# Fitting a nanobody to an OmpR/PhoB-type domain

A tyrosine on a strand stands out in a site otherwise built from helices and loops. It belongs to our target, a bacterial OmpR/PhoB-type domain-containing protein, and the binder facing it is a nanobody. Every structure and outcome here is a prediction, with no experimental measurement behind it.

Target sequence: MHKNGHSSVLEVADLKMDLENYEVARGDKKIILTPTEFSLLEYLIRNRDHVVTRDSILNRVWSYESDVQTRVVDVYIGYLRKKIDKPFKNKLIHNVRGFGYTIKTT

Starting nanobody: QVQLVESGGGLVQAGGSLRLSCAASGRTSRIFATGWFRQAPGKERESVAAIVLFNGRTHYADSVKGRFTISRDNSKNTVYLQMNSLKPEDTAVYYCAATEGFSFRDPGKYEYWGQGTQVTVSS

The predicted pose of the binder on its target:
């Protein structure tokens, strides 16, 4: 079975991410992200329903730069949650203690 | 804090091909997009192509669509421009540039620039 090519829009629940225009919305609410936050969110959504480790996030988003420590992942997850989760009833980003993070509907 | 070095320019006959490389060093993890620009004598610098490094999505000027292909190898911090079916009007100095921001279609929004490599297409 052939996989389709890349979509220009990624979705989890009412969260939509437009890869062509770099726009993010949750329901009717536009969400303004920095480029780093945008890349982090894309990584989470492409791995939806799976736990991604803090090391895999660091490697994918920060390319294991020598001056960047894994705690920066927690900081940026916090920035994302403040923008896409805290204002809304249903939380999408979940911490899996000791392992990493996931984005999912349930 | 980011350095960009182009290579691969030269003289080629019309209809020929060249592959340009742009190697990045320094604090490269903050780069969102890398682009190629060109400037012919007496003309303004124009965008040619850009690639978003995280996901590989590409953007092209209309004048080069179907002839040029931008690509990246993030493990080498290198971006390539494959130029096929070259025409004399492609003659220019080619620059790679990098930006940390979303406005990668605007050459005025690029923070880091290479020194340029000459491409000359003879008729």
């Amino acid at each position: 079975m052939h996989k389709n090519g890349h979509s220009s829009v990624l979705e989890v629940a009412d969260l939509k991410m437009d890869l062509e225009n770099y726009e993010v919305a949750r329901g009717d609410k536009k969400i303004i992200l920095t480029p780093t936050e945008f890349s982090l969110l894309e990584y989470l959504i492409r791995n939806r329903d799976h736990v991604v480790t803090r090391d895999s996030i660091l490697n994918r988003v920060w390319s294991y730069e020598s001056d960047v420590q894994t705690r920066v992942v927690d900081v940026y997850i916090g920035y994302l949650r403040k923008k896409i989760d805290k204002p809304f009833k249903n939380k999408l980003i979940h911490n899996v203690r000791g392992f990493g993070y996931t984005i999912k509907t349930t | 804090q980011v350095q960009l070095v182009e290579s691969g320019g030269g003289l080629v006959q019309a209809g020929g091909s060249l592959r340009l490389s742009c190697a990045a060093s320094g604090r490269t993890s903050r780069i969102f997009a890398t682009g190629w620009f060109r400037q012919a004598p007496g003309k303004e610098r124009e965008s040619v192509a850009a690639i978003v490094l995280f996901n590989g999505r590409t953007h092209y000027a209309d004048s080069v669509k179907g002839r040029f292909t931008i690509s990246r190898d993030n493990s080498k911090n290198t971006v390539y421009l494959q130029m096929n079916s070259l025409k004399p009007e492609d003659t220019a100095v080619y620059y790679c540039a990098a930006t940390e921001g979303f406005s990668f279609r605007d050459p005025g929004k690029y923070e880091y620039w290479g020194q340029g490599t000459q491409v000359t297409v003879s008729s």

Numbering runs sequentially along each chain, without an antibody scheme. All substitutions are in the nanobody's binding loops, CDR1 to CDR3. Each mutant is built on and compared with the current lead, initially the starting nanobody.

## CDR2 and its neighbours

Problem: Binder Arg57 in CDR2 and Arg105 in CDR3 form salt bridges with target Glu20, and Arg57 also rests on target Ser8 and Leu19. Is p.Arg57Pro + p.Arg105Ala worth synthesizing for tighter binding?

Solution: No, it is predicted to bind far worse. No reliable pose emerges. Lost charge pairing may be responsible, or proline may distort the loop.

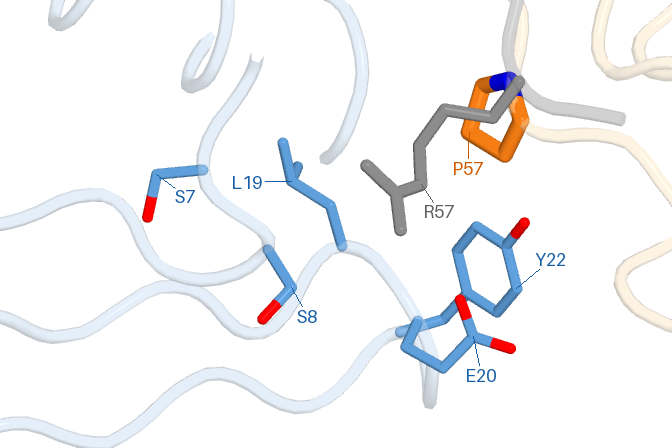
The p.Arg57Pro substitution overlaid on the lead's pose, with the old side chain gray, the new one orange, and target residues including Ser8, Leu19 and Glu20 blue. Dashes in these pictures mark polar contacts in a single prediction; some don't hold up in repeat predictions, and the text doesn't count them.

Problem: Binder Val52 in CDR2 only grazes target Tyr22. Is p.Val52Ala a gain-of-affinity substitution?

Solution: No, predicted affinity falls sharply. The binder's placement becomes uncertain, which so faint a contact hardly explains. Valine may help support the loop.

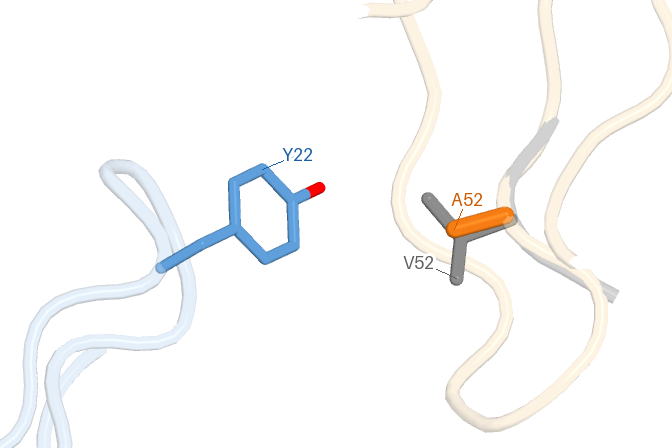
The p.Val52Ala substitution overlaid on the lead's pose, beside target Tyr22.

Problem: Binder Ser29 in CDR1 touches target Trp62 and hydrogen-bonds to Glu65. Binder Phe54 in CDR2 nestles among target Ser39, Glu42, Tyr43, Arg60 and Val61. Would p.Ser29Thr + p.Phe54Leu strengthen the grip?

Solution: No, the modelled grip is much weaker. The complex has no dependable arrangement. Leucine may underfill the ring's space, though threonine could share the blame.

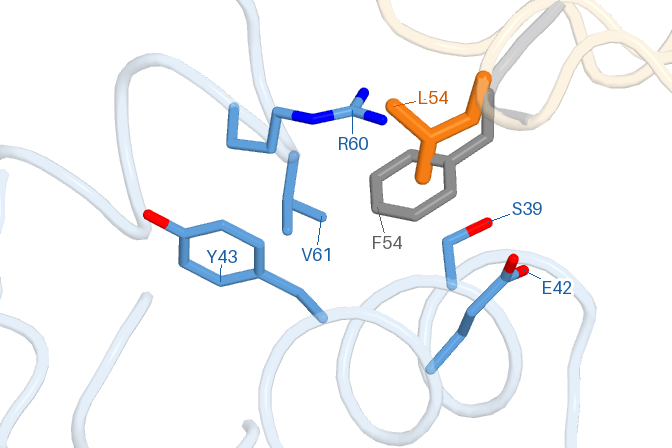
The p.Phe54Leu substitution overlaid on the lead's pose, among target Ser39, Glu42, Tyr43, Arg60 and Val61.

Problem: Binder Ser29 uses both side chain and backbone to hydrogen-bond to target Glu65. Is p.Ser29Asn worth making for tighter binding?

Solution: No, it is expected to bind worse. Asn29 still touches target Glu65, but the hydrogen bonds and the Trp62 contact disappear. The longer amide probably cannot reproduce serine's geometry.

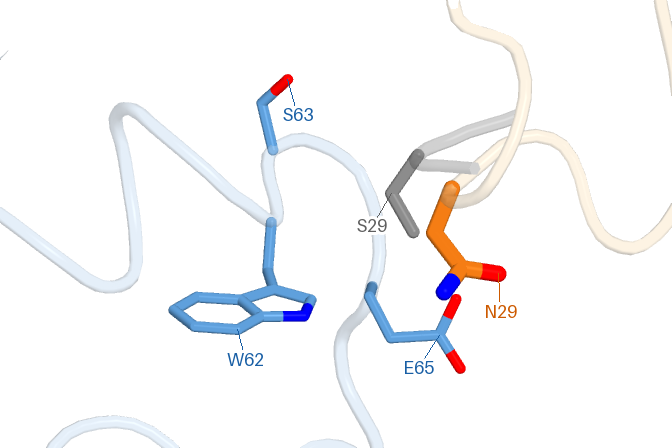
The p.Ser29Asn substitution near target Trp62, Ser63 and Glu65.

Problem: Binder Asn55 in CDR2 hydrogen-bonds to target Glu42, while Phe104 in CDR3 leans on target Tyr22. Does p.Asn55Lys + p.Phe104Tyr gain affinity?

Solution: No, computed affinity drops steeply. No convincing pose remains. Lysine complements glutamate in charge but may be too long here, and the added tyrosine hydroxyl could also interfere.

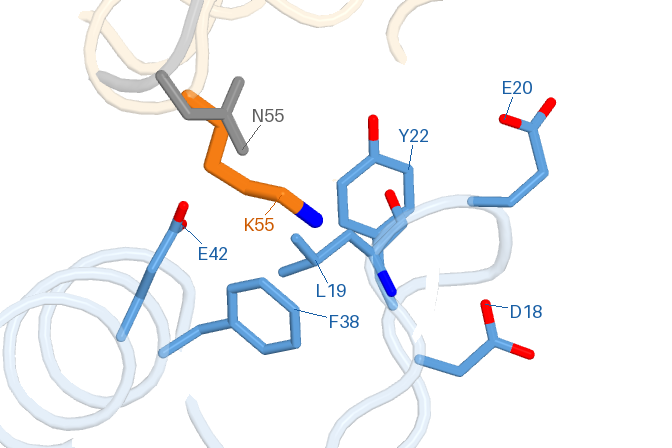
The p.Asn55Lys substitution overlaid on the lead's pose, near target Leu19, Phe38 and Glu42.

Problem: Binder Phe54 sits against helical target residues including Tyr43 and Val61, and Phe104 against target Tyr22. Would p.Phe54Trp + p.Phe104Trp tighten the hold?

Solution: No, the predicted hold is far weaker. The binder cannot be placed reliably. Position 54 may need phenylalanine's particular shape, although neither leucine nor tryptophan is tested alone.

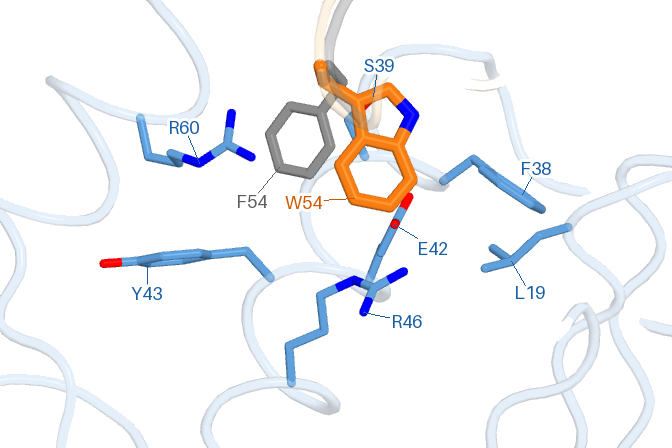
The p.Phe54Trp substitution overlaid on the lead's pose, near target Ser39, Glu42, Tyr43 and Arg60.

## Around target Tyr22 and the nearby helix

Problem: Binder Phe102 in CDR3 lies against target Tyr22, Thr34, Pro35 and Phe38. Is p.Phe102Tyr worth synthesizing for tighter binding?

Solution: No, binding is predicted to be far worse. The pose is uncertain. A plausible cause is the cost of burying a hydroxyl in a largely nonpolar patch.

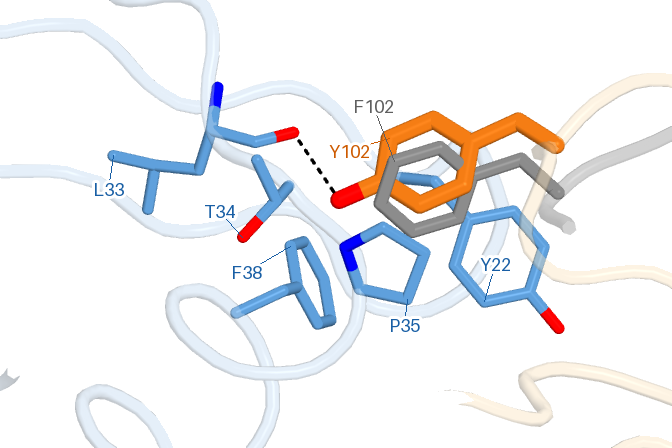
The p.Phe102Tyr substitution among target Tyr22, Leu33, Thr34, Pro35 and Phe38.

Problem: Binder Phe102 meets the rings of target Tyr22, Pro35 and Phe38. Is p.Phe102Trp a gain-of-affinity substitution?

Solution: No, it greatly reduces predicted affinity. Again no trustworthy pose appears. Together with the tyrosine result, this suggests a snug space with little room beyond a phenyl ring.

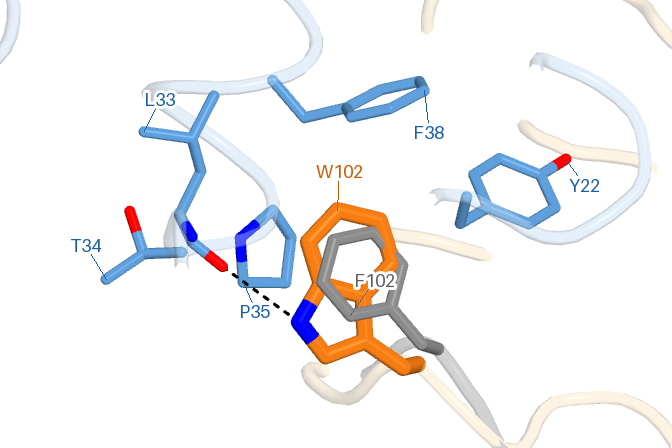
The p.Phe102Trp substitution among target Tyr22, Leu33, Thr34, Pro35 and Phe38.

Problem: Binder Asn55 hydrogen-bonds to target Glu42, and Arg57 pairs with target Glu20. Would p.Asn55Phe + p.Arg57Tyr strengthen the grip?

Solution: No, the modelled grip weakens greatly. The binder finds no clear placement. These acidic partners probably suit an amide and a positive charge better than aromatic rings, but the substitutions cannot be judged separately.

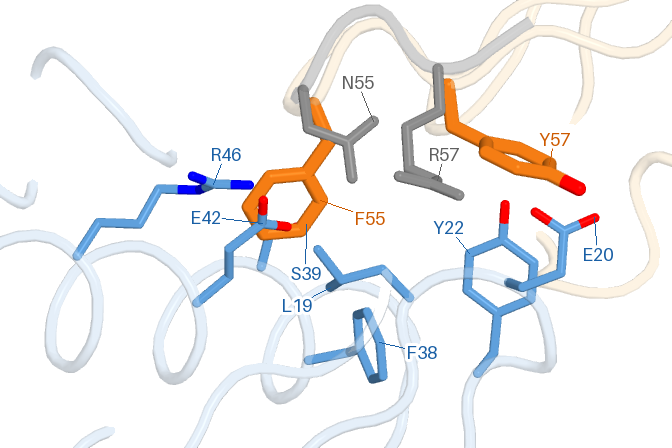
The p.Asn55Phe + p.Arg57Tyr mutant overlaid on the lead's pose, near target Leu19, Glu20 and Glu42.

## CDR1 and its surroundings

Problem: Binder Phe32 in CDR1 contacts target Tyr22 and Pro35. Is p.Phe32Trp worth making for tighter binding?

Solution: No, it is expected to bind much worse. No reliable complex emerges, perhaps because the broader indole fits poorly against the tyrosine and proline.

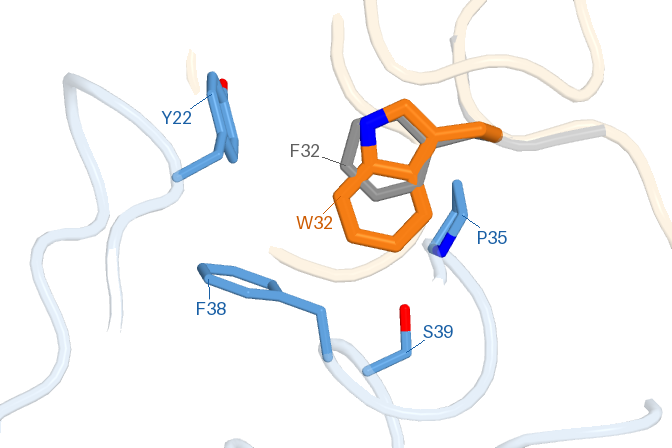
The p.Phe32Trp substitution overlaid on the lead's pose, near target Tyr22, Pro35, Phe38 and Ser39.

Problem: Binder Arg30 in CDR1 makes no consistent contact with the target. Is p.Arg30Lys a gain-of-affinity substitution?

Solution: Yes, predicted affinity improves, and this mutant becomes the current lead. Lys30 keeps the positive charge and likewise lacks a steady partner, so contacts do not explain the gain.

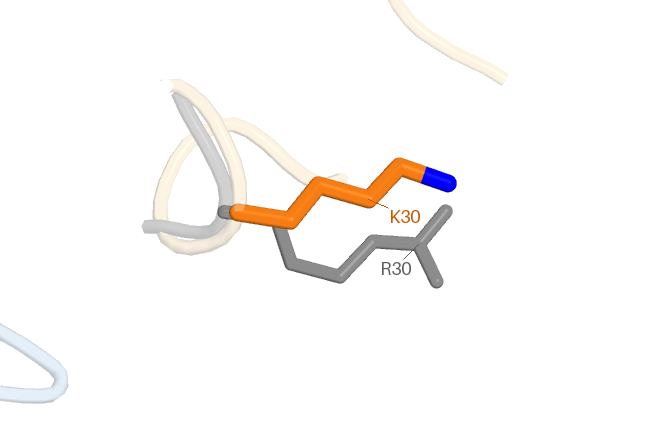
The p.Arg30Lys substitution, with no target residue close enough to draw.

Problem: Binder Phe32 still rests on target Tyr22 and Pro35. Would p.Phe32Leu strengthen the hold?

Solution: No, the computed hold is far weaker. The pose becomes doubtful. Leucine and tryptophan are both hydrophobic, so shape seems to matter here as well as oiliness.

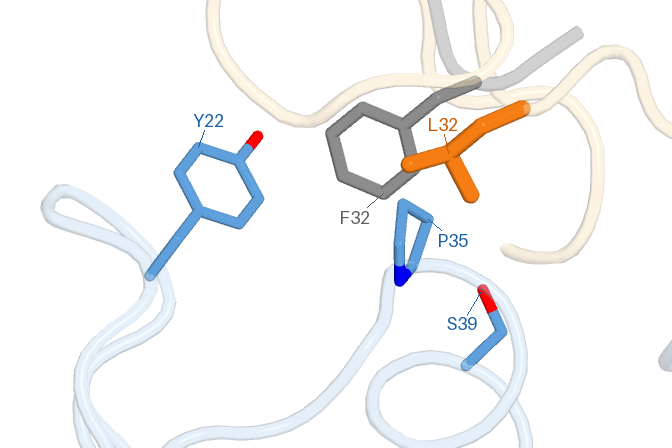
The p.Phe32Leu substitution near target Tyr22, Pro35 and Ser39.

## The loops facing target Tyr22 and Pro35

Problem: In the binder's CDR3, Glu100 brushes target Pro35, and Phe104 leans on target Tyr22. Is p.Glu100Asn + p.Phe104Val worth synthesizing for tighter binding?

Solution: Yes, it is predicted to bind better, and both substitutions join Lys30 in the current lead. Asn100 settles against target Pro35. Val104 only skims target Tyr22, but binder Val52 now packs against that ring and binder His59 hydrogen-bonds to it. Less bulk may let these neighbours approach, and a neutral amide may suit proline better. Neither substitution can take sole credit.

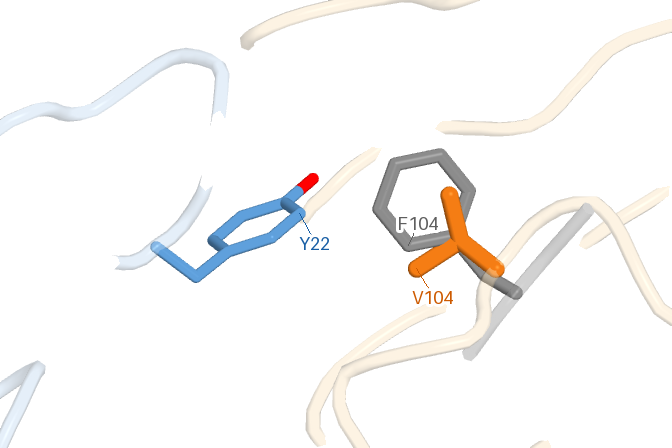
The p.Phe104Val substitution beside target Tyr22.

Problem: Binder Val52 now meets target Tyr22, and Asn100 meets target Pro35. Does p.Val52Ile + p.Asn100Asp gain affinity?

Solution: No, predicted affinity falls. Ile52 keeps its contact, while Asp100 scarcely reaches target Pro35, much like the earlier glutamate. Negative charge may be unwelcome there, though isoleucine's extra bulk could also contribute.

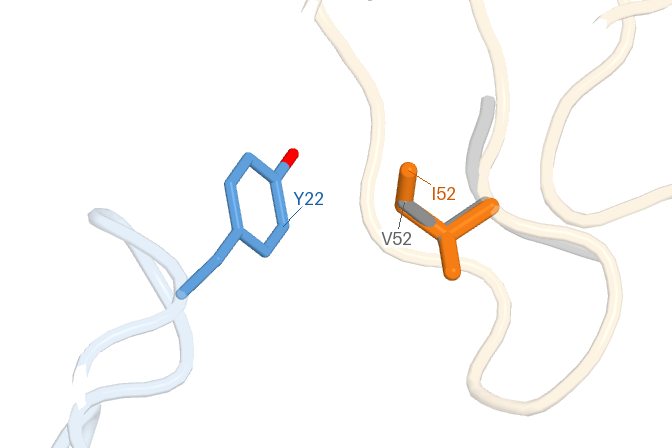
The p.Val52Ile substitution beside target Tyr22.

Problem: Binder Gly101 in CDR3 lightly touches target Pro35. Would p.Gly101Asp strengthen the grip?

Solution: Yes, the modelled grip strengthens, and Asp101 enters the current lead. Its contact with target Pro35 stays faint, but the pose shifts. Binder Arg27 gains hydrogen bonds to the backbone of target Tyr64 and Ser66, and Lys30 reaches target Thr36, while Ser29 leaves target Trp62. The benefit looks indirect, perhaps because replacing flexible glycine changes how the loops sit.

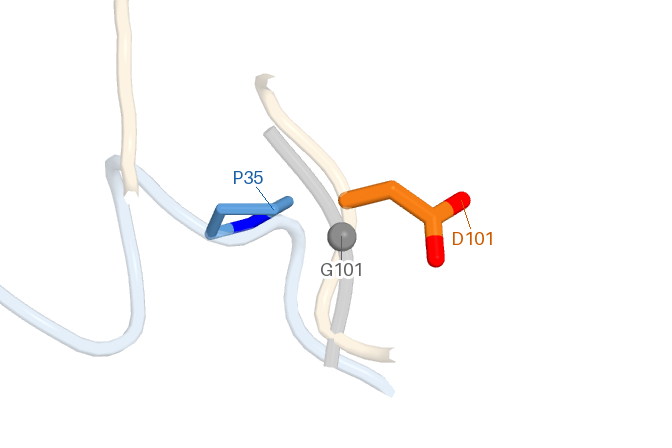
The p.Gly101Asp substitution beside target Pro35.

Problem: Binder Phe32 remains against target Tyr22 and Pro35. Is p.Phe32Tyr worth making for tighter binding?

Solution: No, it is predicted to bind far worse. Tyr32 keeps the same partners, but binder His59 loses its hydrogen bond to target Tyr22, and Arg27 loses its backbone pairing with target Ser66. The hydroxyl may nudge the interface out of alignment, consistent with the strict fit that leucine and tryptophan suggest.

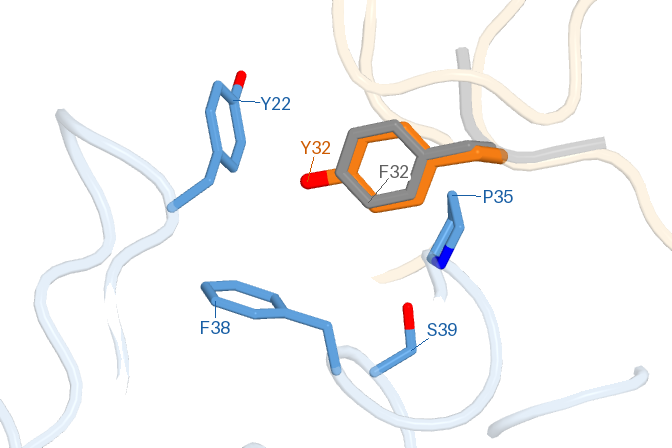
The p.Phe32Tyr substitution near target Tyr22, Pro35, Phe38 and Ser39.

## The whole interface

The best design is p.Arg30Lys + p.Glu100Asn + p.Gly101Asp + p.Phe104Val. It is predicted to bind far better than the starting nanobody, with a confidently modelled interface.

Final sequence: QVQLVESGGGLVQAGGSLRLSCAASGRTSKIFATGWFRQAPGKERESVAAIVLFNGRTHYADSVKGRFTISRDNSKNTVYLQMNSLKPEDTAVYYCAATNDFSVRDPGKYEYWGQGTQVTVSS

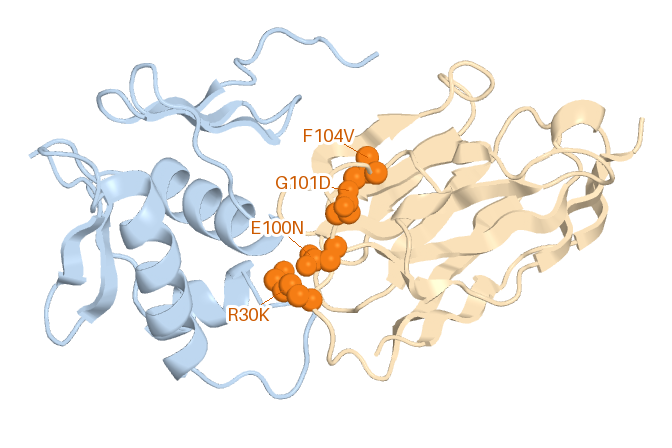
The final complex, with the target pale blue, the binder pale orange, and side chains that differ from the start as orange spheres.

The predictions favor a binder built around phenylalanines. Phe32 and Phe102 cover target Tyr22 and Pro35, and even an added hydroxyl is costly at either. Phe54 fits the helical patch around target Tyr43, though its evidence comes only from paired substitutions.

Around this core, they favor binder Val52 and His59 at target Tyr22, Asn55 at target Glu42, and neutral Asn100 combined with a smaller Val104. Asp101 and Lys30 also help. In the final model, Lys30 forms a salt bridge with target Glu65, while binder Arg27 holds the adjacent target backbone.

The predictions argue against resizing the core rings, trimming Val52 to alanine, lengthening Ser29, or trading away the polar partners of the target's glutamates. This site appears to reward keeping the aromatic core intact and adjusting the loop residues around it.